# Designing a minibinder for 2,3,4,5-tetrahydropyridine-2,6-dicarboxylate N-acetyltransferase

Archaeal target sequence: MFLRNLKIIKSSPGKSSAAWTKKKSIPRVLYNWFLARLADMFPFAQQKQFFYRAMGIKIGKNVQILPQVFLDIFFPELITIEDNVVIGMDAFLSCHEFNPTEFRYGPITIKKNALIGARAFVLPGVVIGENSLVGAMTVVHSDVPANTLAFGSPMQFKKLSK

Starting binder sequence: MEKLFSYTAPSGNYTVEGYEKDDVLYVEIYNADNDLIYVLRMEPDDDEETALERPGPVVGRKLKPVRSGYYVTAEIDADGDIVSLRVSR

Co-folded model of the target and the binder:
């Protein structure tokens, strides 16, 4: 059973998209937004990662975050990217989501040596296991086990041998 | 540590157990081999719902009140497996 780990803030209909203000100040989100824009101006990993770490994102050694990656601005401190991870171009890591009556958020952890394919979409509250491969354009709506290829729509798993 | 409840999913594949230690509510999910696979933690002052969930159709629901003023809601799919587990006040 592969589950997402979430915190849920209930709201009146039509107000859920603003419910994050109960847990995060507006100035902090503006600060995160500004740093993300600065990171977007730089094509090289070292400069981008300086700004991402200033947002509160935990980034290990030898990480490669390719251009056009979106990292959450509401809860960047809930993102952990371990050593040797590669995040492909246009990947989208969101620690938040909402529906008409709920704002929902949760951590994203990408374990060491994992590859996130180009334009993959990682939902809040998932752990991507070590040495795993997320295929291009995959929507990750649950945990990915270690040593596993995650691919397709709906997402399917194939164990990576060894 | 005081065990508050135990609930086995209708499929028999998962067991949910709740207990309190040091004013913290722990809700644990075990698989059929009795391995601990998930833990939820709720502090006494936590005002947010905490959930473990996956996509899937819900065909059944069980609500379990907890002595410390929390509720645990399990939503079940057609195979009798857990789709979501929510802890709320």
């Amino acid at each position: 059973m592969f589950l997402r780990n979430l915190k849920i803030i209930k709201s009146s209909p039509g107000k859920s998209s603003a419910a994050w203000t109960k847990k995060k100040s507006i100035p902090r989100v503006l600060y995160n937004w500004f740093l993300a824009r600065l990171a977007d101006m730089f094509p090289f990993a070292q400069q981008k990662q300086f700004f991402y770490r200033a947002m509160g994102i935990k980034i290990g050694k030898n990480v490669q975050i390719l251009p056009q990656v979106f990292l959450d601005i509401f809860f960047p401190e809930l993102i952990t990217i371990e050593d040797n991870v590669v995040i492909g171009m246009d990947a989208f890591l969101s620690c938040h989501e909402f529906n008409p009556t709920e704002f929902r958020y949760g951590p994203i952890t990408i374990k060491k040596n994992a590859l996130i394919g180009a334009r993959a979409f990682v939902l809040p509250g998932v752990v991507i296991g070590e040495n795993s491969l997320v295929g291009a354009m995959t929507v990750v709506h649950s945990d990915v086990p270690a040593n596993t290829l995650a691919f397709g729509s709906p997402m399917q798993f194939k164990k990576l041998s060894k | 540590m005081e065990k508050l409840f135990s609930y086995t999913a209708p499929s028999g594949n998962y067991t949910v157990e709740g207990y309190e230690k040091d004013d913290v509510l722990y809700v644990e999910i075990y698989n059929a081999d009795n391995d601990l696979i998930y833990v939820l933690r709720m502090e006494p002052d936590d005002d947010e719902e905490t959930a473990l969930e996956r996509p899937g159709p819900v065909v059944g629901r069980k609500l379990k009140p907890v002595r410390s003023g929390y509720y645990v809601t399990a939503e079940i799919d057609a195979d009798g497996d857990i789709v979501s587990l929510r802890v709320s006040r």

All structures and binding effects described here are inferred by computation, not observed experimentally.

## D47->E/E48->M

Binder D47 and E48 both form salt bridges with target K23, and E48 also packs against target I9 and Y105, hydrogen-bonding to the latter. The mutant is expected to reduce affinity relative to the starting design, our baseline. It has no reliable docked model. Methionine cannot replace the charge of E48, which may matter beside a lysine.

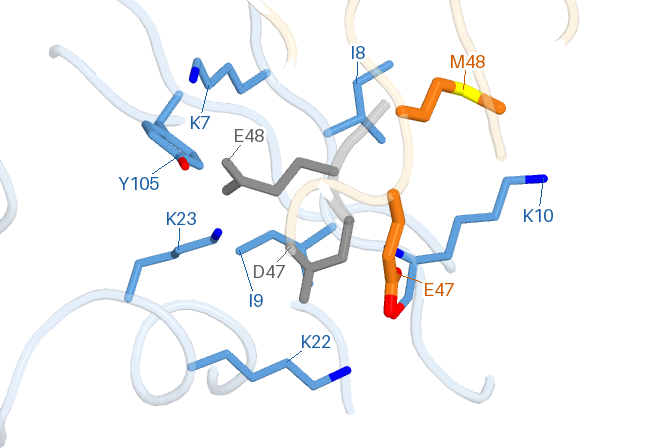
D47->E/E48->M near target K7, K23 and Y105, with old side chains gray, new ones orange and target residues blue. Each close-up shows one of several predicted models, with close polar atoms joined by dashes; the discussion ignores those that don't recur across predictions.

## A51->Y/L52->Q/V83->Y

Binder A51 pairs its backbone with target L6, L52 rests on target L3 and N5, and V83 grazes L3. Predicted affinity drops, and the binder's position becomes uncertain. Glutamine may be too polar for L3, or the tyrosines too bulky.

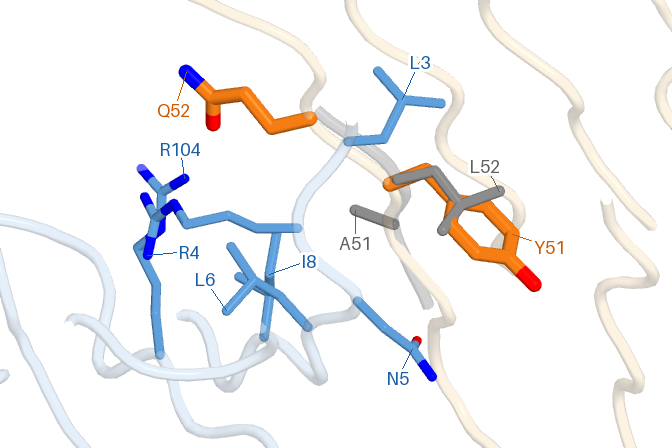
A51->Y/L52->Q overlaid on the earlier pose, beside target L3, N5 and L6.

## I37->V/L52->D/E53->Y

Binder I37 brushes target M1, while L52 covers target L3 and N5. E53 pairs with the backbone of target R4 and forms a salt bridge with target R104. These replacements are expected to reduce affinity, and no convincing complex emerges. Putting a charge against a leucine and removing an arginine's partner are both plausible costs.

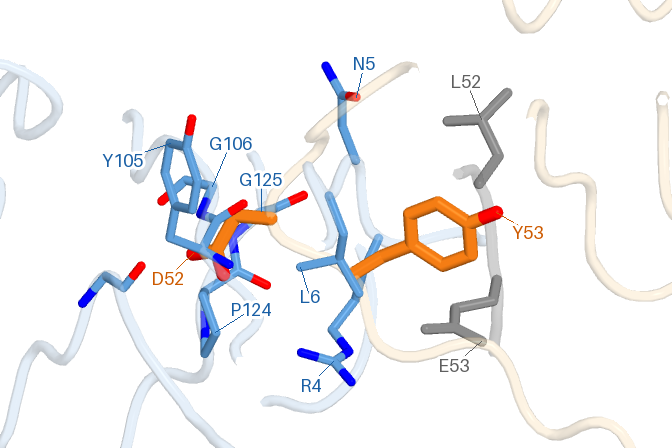
L52->D/E53->Y superposed on the earlier pose, near target R4, N5 and L6.

## I37->W/A51->F/R54->G

Binder I37 lies at the edge of target M1, A51 pairs with target L6, and R54 leans on target L3. Again the expectation is reduced affinity, without a settled pose. Glycine removes a packing side chain and could loosen the pairing strand.

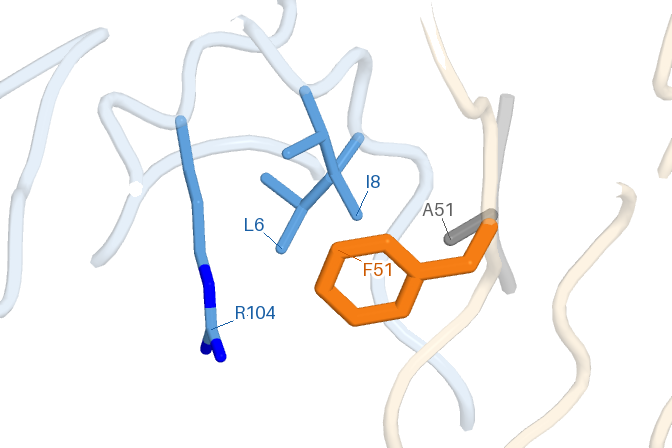
A51->F beside target L6, I8 and R104.

## R54->F/P55->A/S84->V

Binder R54 and P55 pack against target L3 and H141 respectively, while S84 has no persistent partner. The mutant is expected to bind more weakly and cannot be placed reliably. Losing proline's rigid ring may disturb the end of the strand.

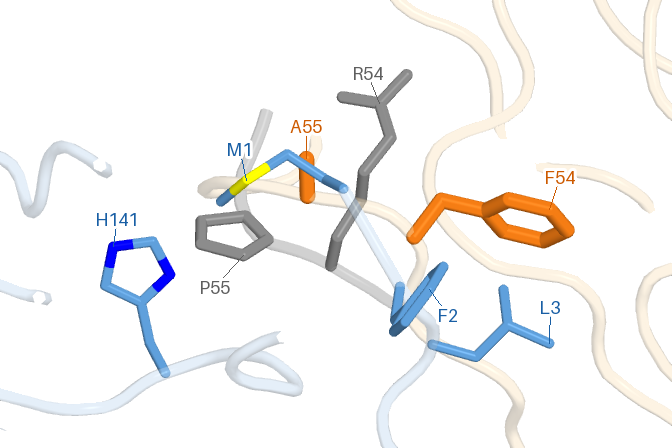
R54->F/P55->A near target L3 and H141.

## R54->Y/P55->V/R86->Y

Alongside R54 on target L3 and P55 on target H141, this mutant replaces binder R86, which touches target I8, forms a salt bridge with E102 and sits near the like-charged R104. Reduced affinity is predicted. With docking unresolved, the shared changes at 54 and 55 are suspects, though neither is isolated.

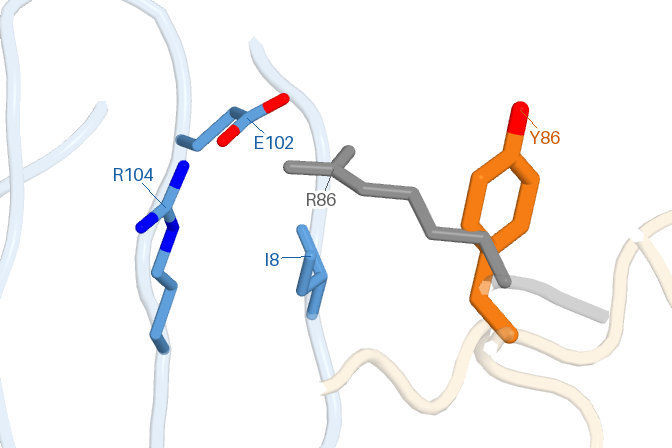
R86->Y beside target I8, E102 and R104.

## Y14->W/A51->S/E53->D

Binder Y14 packs on target M1 and hydrogen-bonds to its backbone. A51 and E53 pair with target L6 and R4, and E53 also reaches target R104. The combination is expected to reduce affinity and yields no trustworthy pose. Aspartate keeps the charge at 53 but may fall short of the arginine.

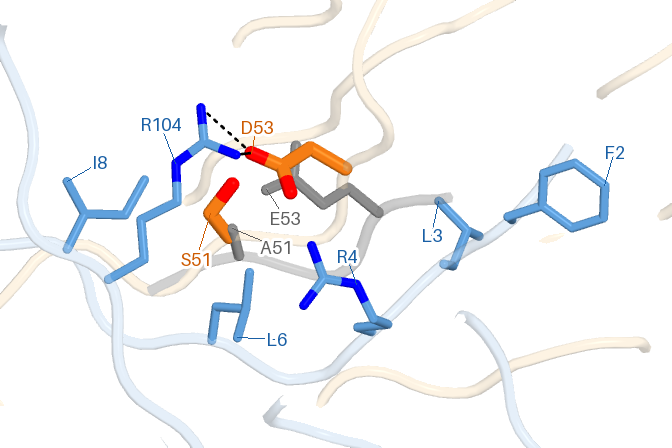
A51->S/E53->D near target R4, L6 and R104.

## Y14->F/E48->D

Here binder Y14 gives up the hydroxyl available to target M1, and E48, which meets target I9, K23 and Y105, is shortened. This mutant is expected to enhance affinity greatly and becomes the baseline.

D48 keeps the K23 salt bridge and Y105 hydrogen bond, but now packs on target K7. F14 only skims M1. Binder E53 gains a salt bridge with target R4, though it nears the acidic E97. Binder I29 loses its packing on M1, while E49 stops packing on target K10 and moves away from E102. The shorter acid may seat the strand better, but the two replacements are not tested separately.

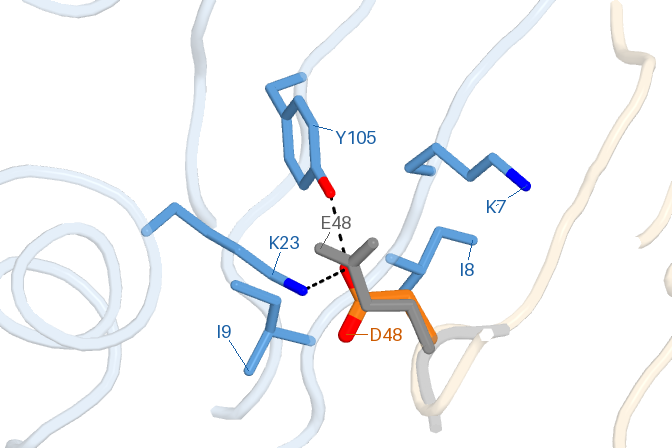
E48->D among target K7, K23 and Y105.

## F14->Y/V39->N/R86->Y

Binder F14 lightly touches target M1, V39 has no lasting contact, and R86 pairs with target E102 near the positive K10 and R104. Affinity is expected to fall sharply. No dependable complex is modelled, so the contacts offer no explanation.

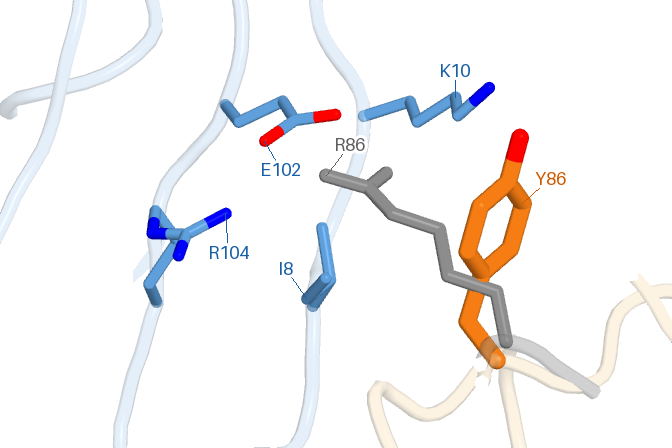
R86->Y laid onto the earlier pose, near target K10, E102 and R104.

## I29->L/L40->K/A51->Y

Binder I29 grazes target M1 and L3, L40 grazes target N5, and A51 pairs with target L6. A large reduction in affinity is predicted, with no clear binding mode. A ring at 51 may crowd the paired strands, although the earlier serine mutant suggests size need not be the whole story.

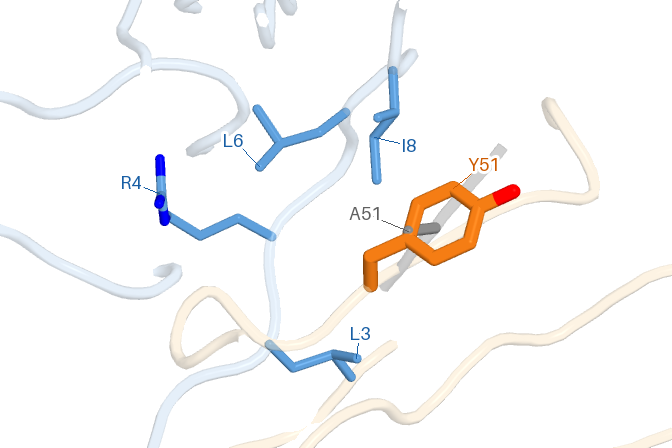
A51->Y near target L6 and I8.

## P55->Y/R86->Y

Binder P55 sits against target H141, and R86 forms its salt bridge with target E102. The pair is expected to reduce affinity substantially, leaving the pose undefined. As with alanine and valine at 55, the missing proline constraint could contribute.

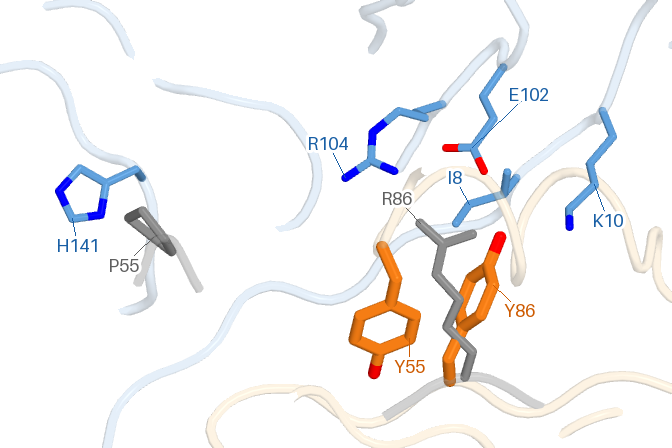
P55->Y/R86->Y overlaid on the earlier pose, with target H141, I8 and E102.

## R41->K/L52->I/R54->H

Binder R41 just reaches target K7, while L52 and R54 share target L3, with L52 also on N5. These fairly conservative replacements are expected to reduce affinity greatly.

K41 has no stable contact, I52 keeps L3 but loses N5, and H54 shifts to target F2. Binder Y38 loses its hydrogen bond to the L3 backbone, and I82 its packing on target M1. Binder A51 gains target I8, but E49 approaches the like-charged E102. The grip on the target's N-terminus appears to loosen.

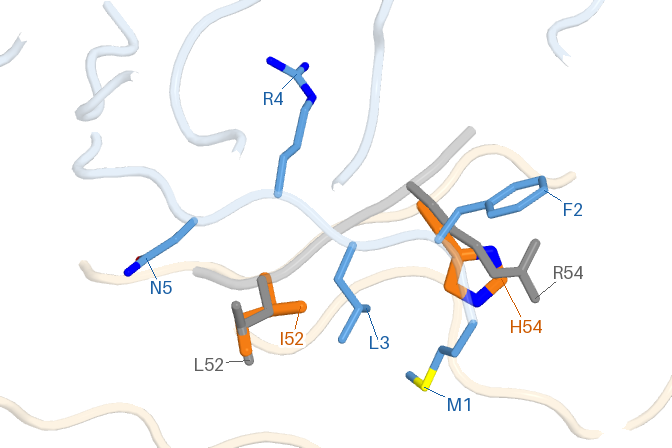
L52->I/R54->H beside target F2, L3 and N5.

## E49->D/R86->Y

Binder E49 pairs with the backbone of target I8 and forms a salt bridge with K10, while R86 forms one with target E102. Expected affinity is much lower. D49 keeps the backbone pairing and Y86 packs on I8, but both salt bridges disappear, which may be costly in this background.

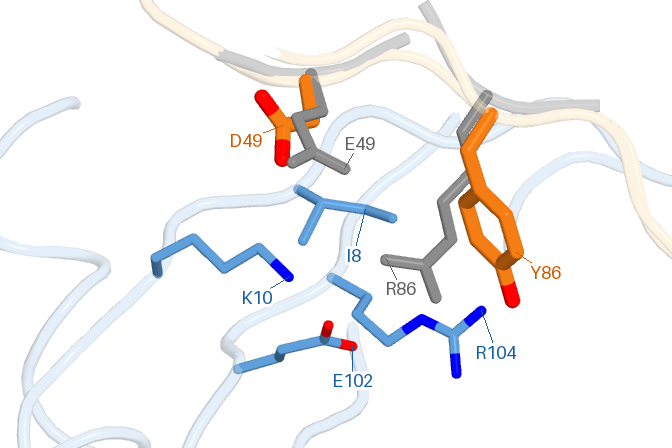
E49->D/R86->Y near target I8, K10 and E102.

## E49->D/I82->L/R86->Y

The same replacements at the partners of target K10 and E102 are joined by one at binder I82, which packs on target M1 and L3. This mutant is expected to enhance affinity and is the new baseline.

D49 and Y86 make the same contacts as before, and L82 packs on M1 alone. Since only I82->L separates this mutant from the previous one, it accounts for the reversal, and the two salt bridges seem dispensable here. Leucine's shape may suit M1 better, though the contacts do not show why the difference is so large.

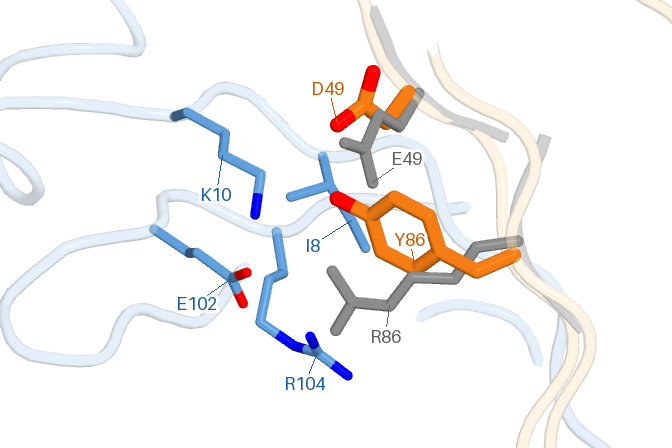
E49->D/R86->Y with target I8, K10, E102 and R104.

## F14->L/R41->V/E53->Q

Binder F14 now packs on target M1, and R41 has a backbone hydrogen bond with target K7. E53 pairs with target R4, bridges R4 and R104, and touches L6 near the acidic E97. The replacements are expected to reduce affinity severely, and no credible pose remains. Glutamine keeps the length but cannot form either salt bridge, a likely contributor.

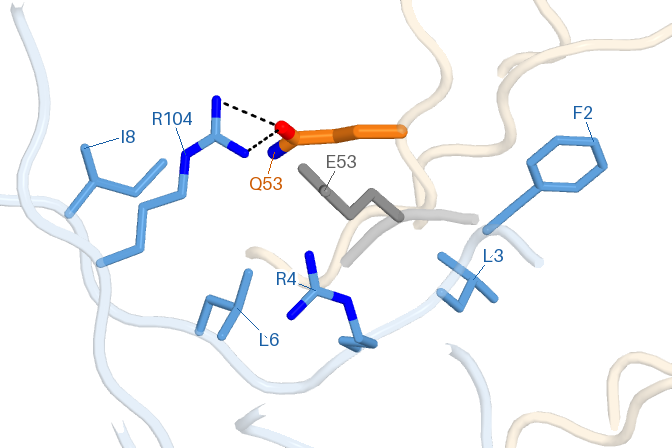
E53->Q near target R4, L6 and R104.

## F14->Y/M42->L

Binder F14 rests on target M1, while M42 makes marginal contact with target K7. Predicted affinity falls steeply, and the binder has no well-defined placement. Such slight contacts do not explain the loss, though M42 might help support the binder's fold.

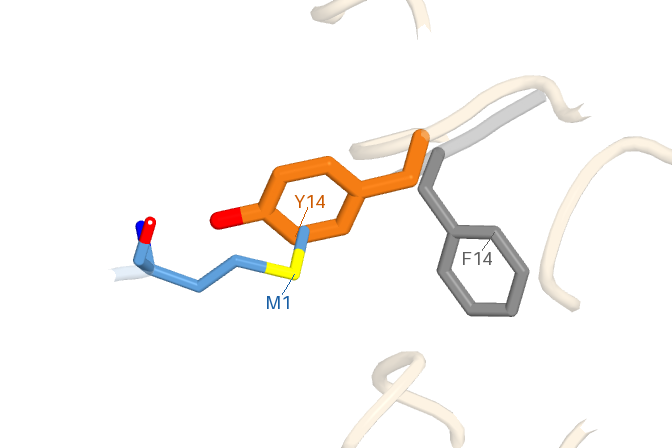
F14->Y superposed on the earlier pose, beside target M1.

## F14->Y/V39->N/T50->A

Binder F14 packs on target M1, V39 has no steady partner, and T50 both packs against and hydrogen-bonds to target K7. The mutant is expected to enhance affinity and is carried forward.

Y14 stays on M1, N39 brushes target N5, and A50 only lightly touches target L6 and K7. Binder Y38 gains packing on target F2. A smaller residue at 50 may let the strands settle together, but no replacement is isolated. Tyrosine at 14 is evidently compatible with this background.

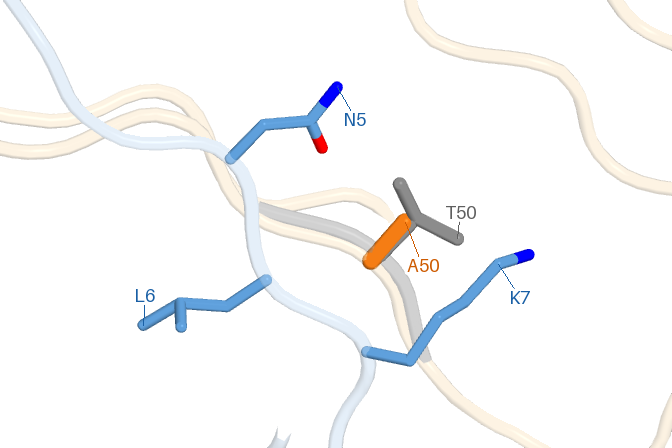
T50->A beside target N5, L6 and K7.

## The final design

This last mutant is the best overall, with a confidently modelled interface and much higher expected affinity than the start. It carries V39->N/E48->D/E49->D/T50->A/I82->L/R86->Y, with Y14 restored.

Final binder sequence: MEKLFSYTAPSGNYTVEGYEKDDVLYVEIYNADNDLIYNLRMEPDDDDDAALERPGPVVGRKLKPVRSGYYVTAEIDADGDLVSLYVSR

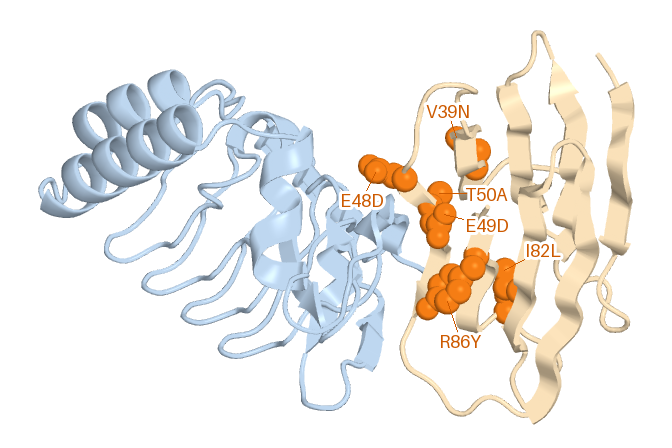
The final complex, with the target pale blue, the binder pale orange and side chains that differ from the start as orange spheres.

## What the target wants

The predictions favor a binder strand that pairs with target R4, L6 and I8, through the backbones of binder E53, A51 and D49. Acids meet the surrounding positive charges: binder D46 with target K7, a short D48 with K23 and the Y105 hydroxyl, and a full-length E53 with R4 and R104.

The target's N-terminus appears to want hydrophobic cover. Binder Y14 and L82 pack on M1, L52 and R54 on L3, and Y38 on F2 and L3, with hydrogen bonds to the L3 backbone and target D143. Binder P55 rests on target H141, and an aromatic Y or F at 14 works in the favored models.

The predictions argue against bulk at binder 51, polar residues at 52, removing the acid at 48, shortening or neutralizing E53, and replacing R54 or P55. These warnings all come from combined replacements, so they are provisional, and a replacement that fares poorly in one mutant can be accommodated in another.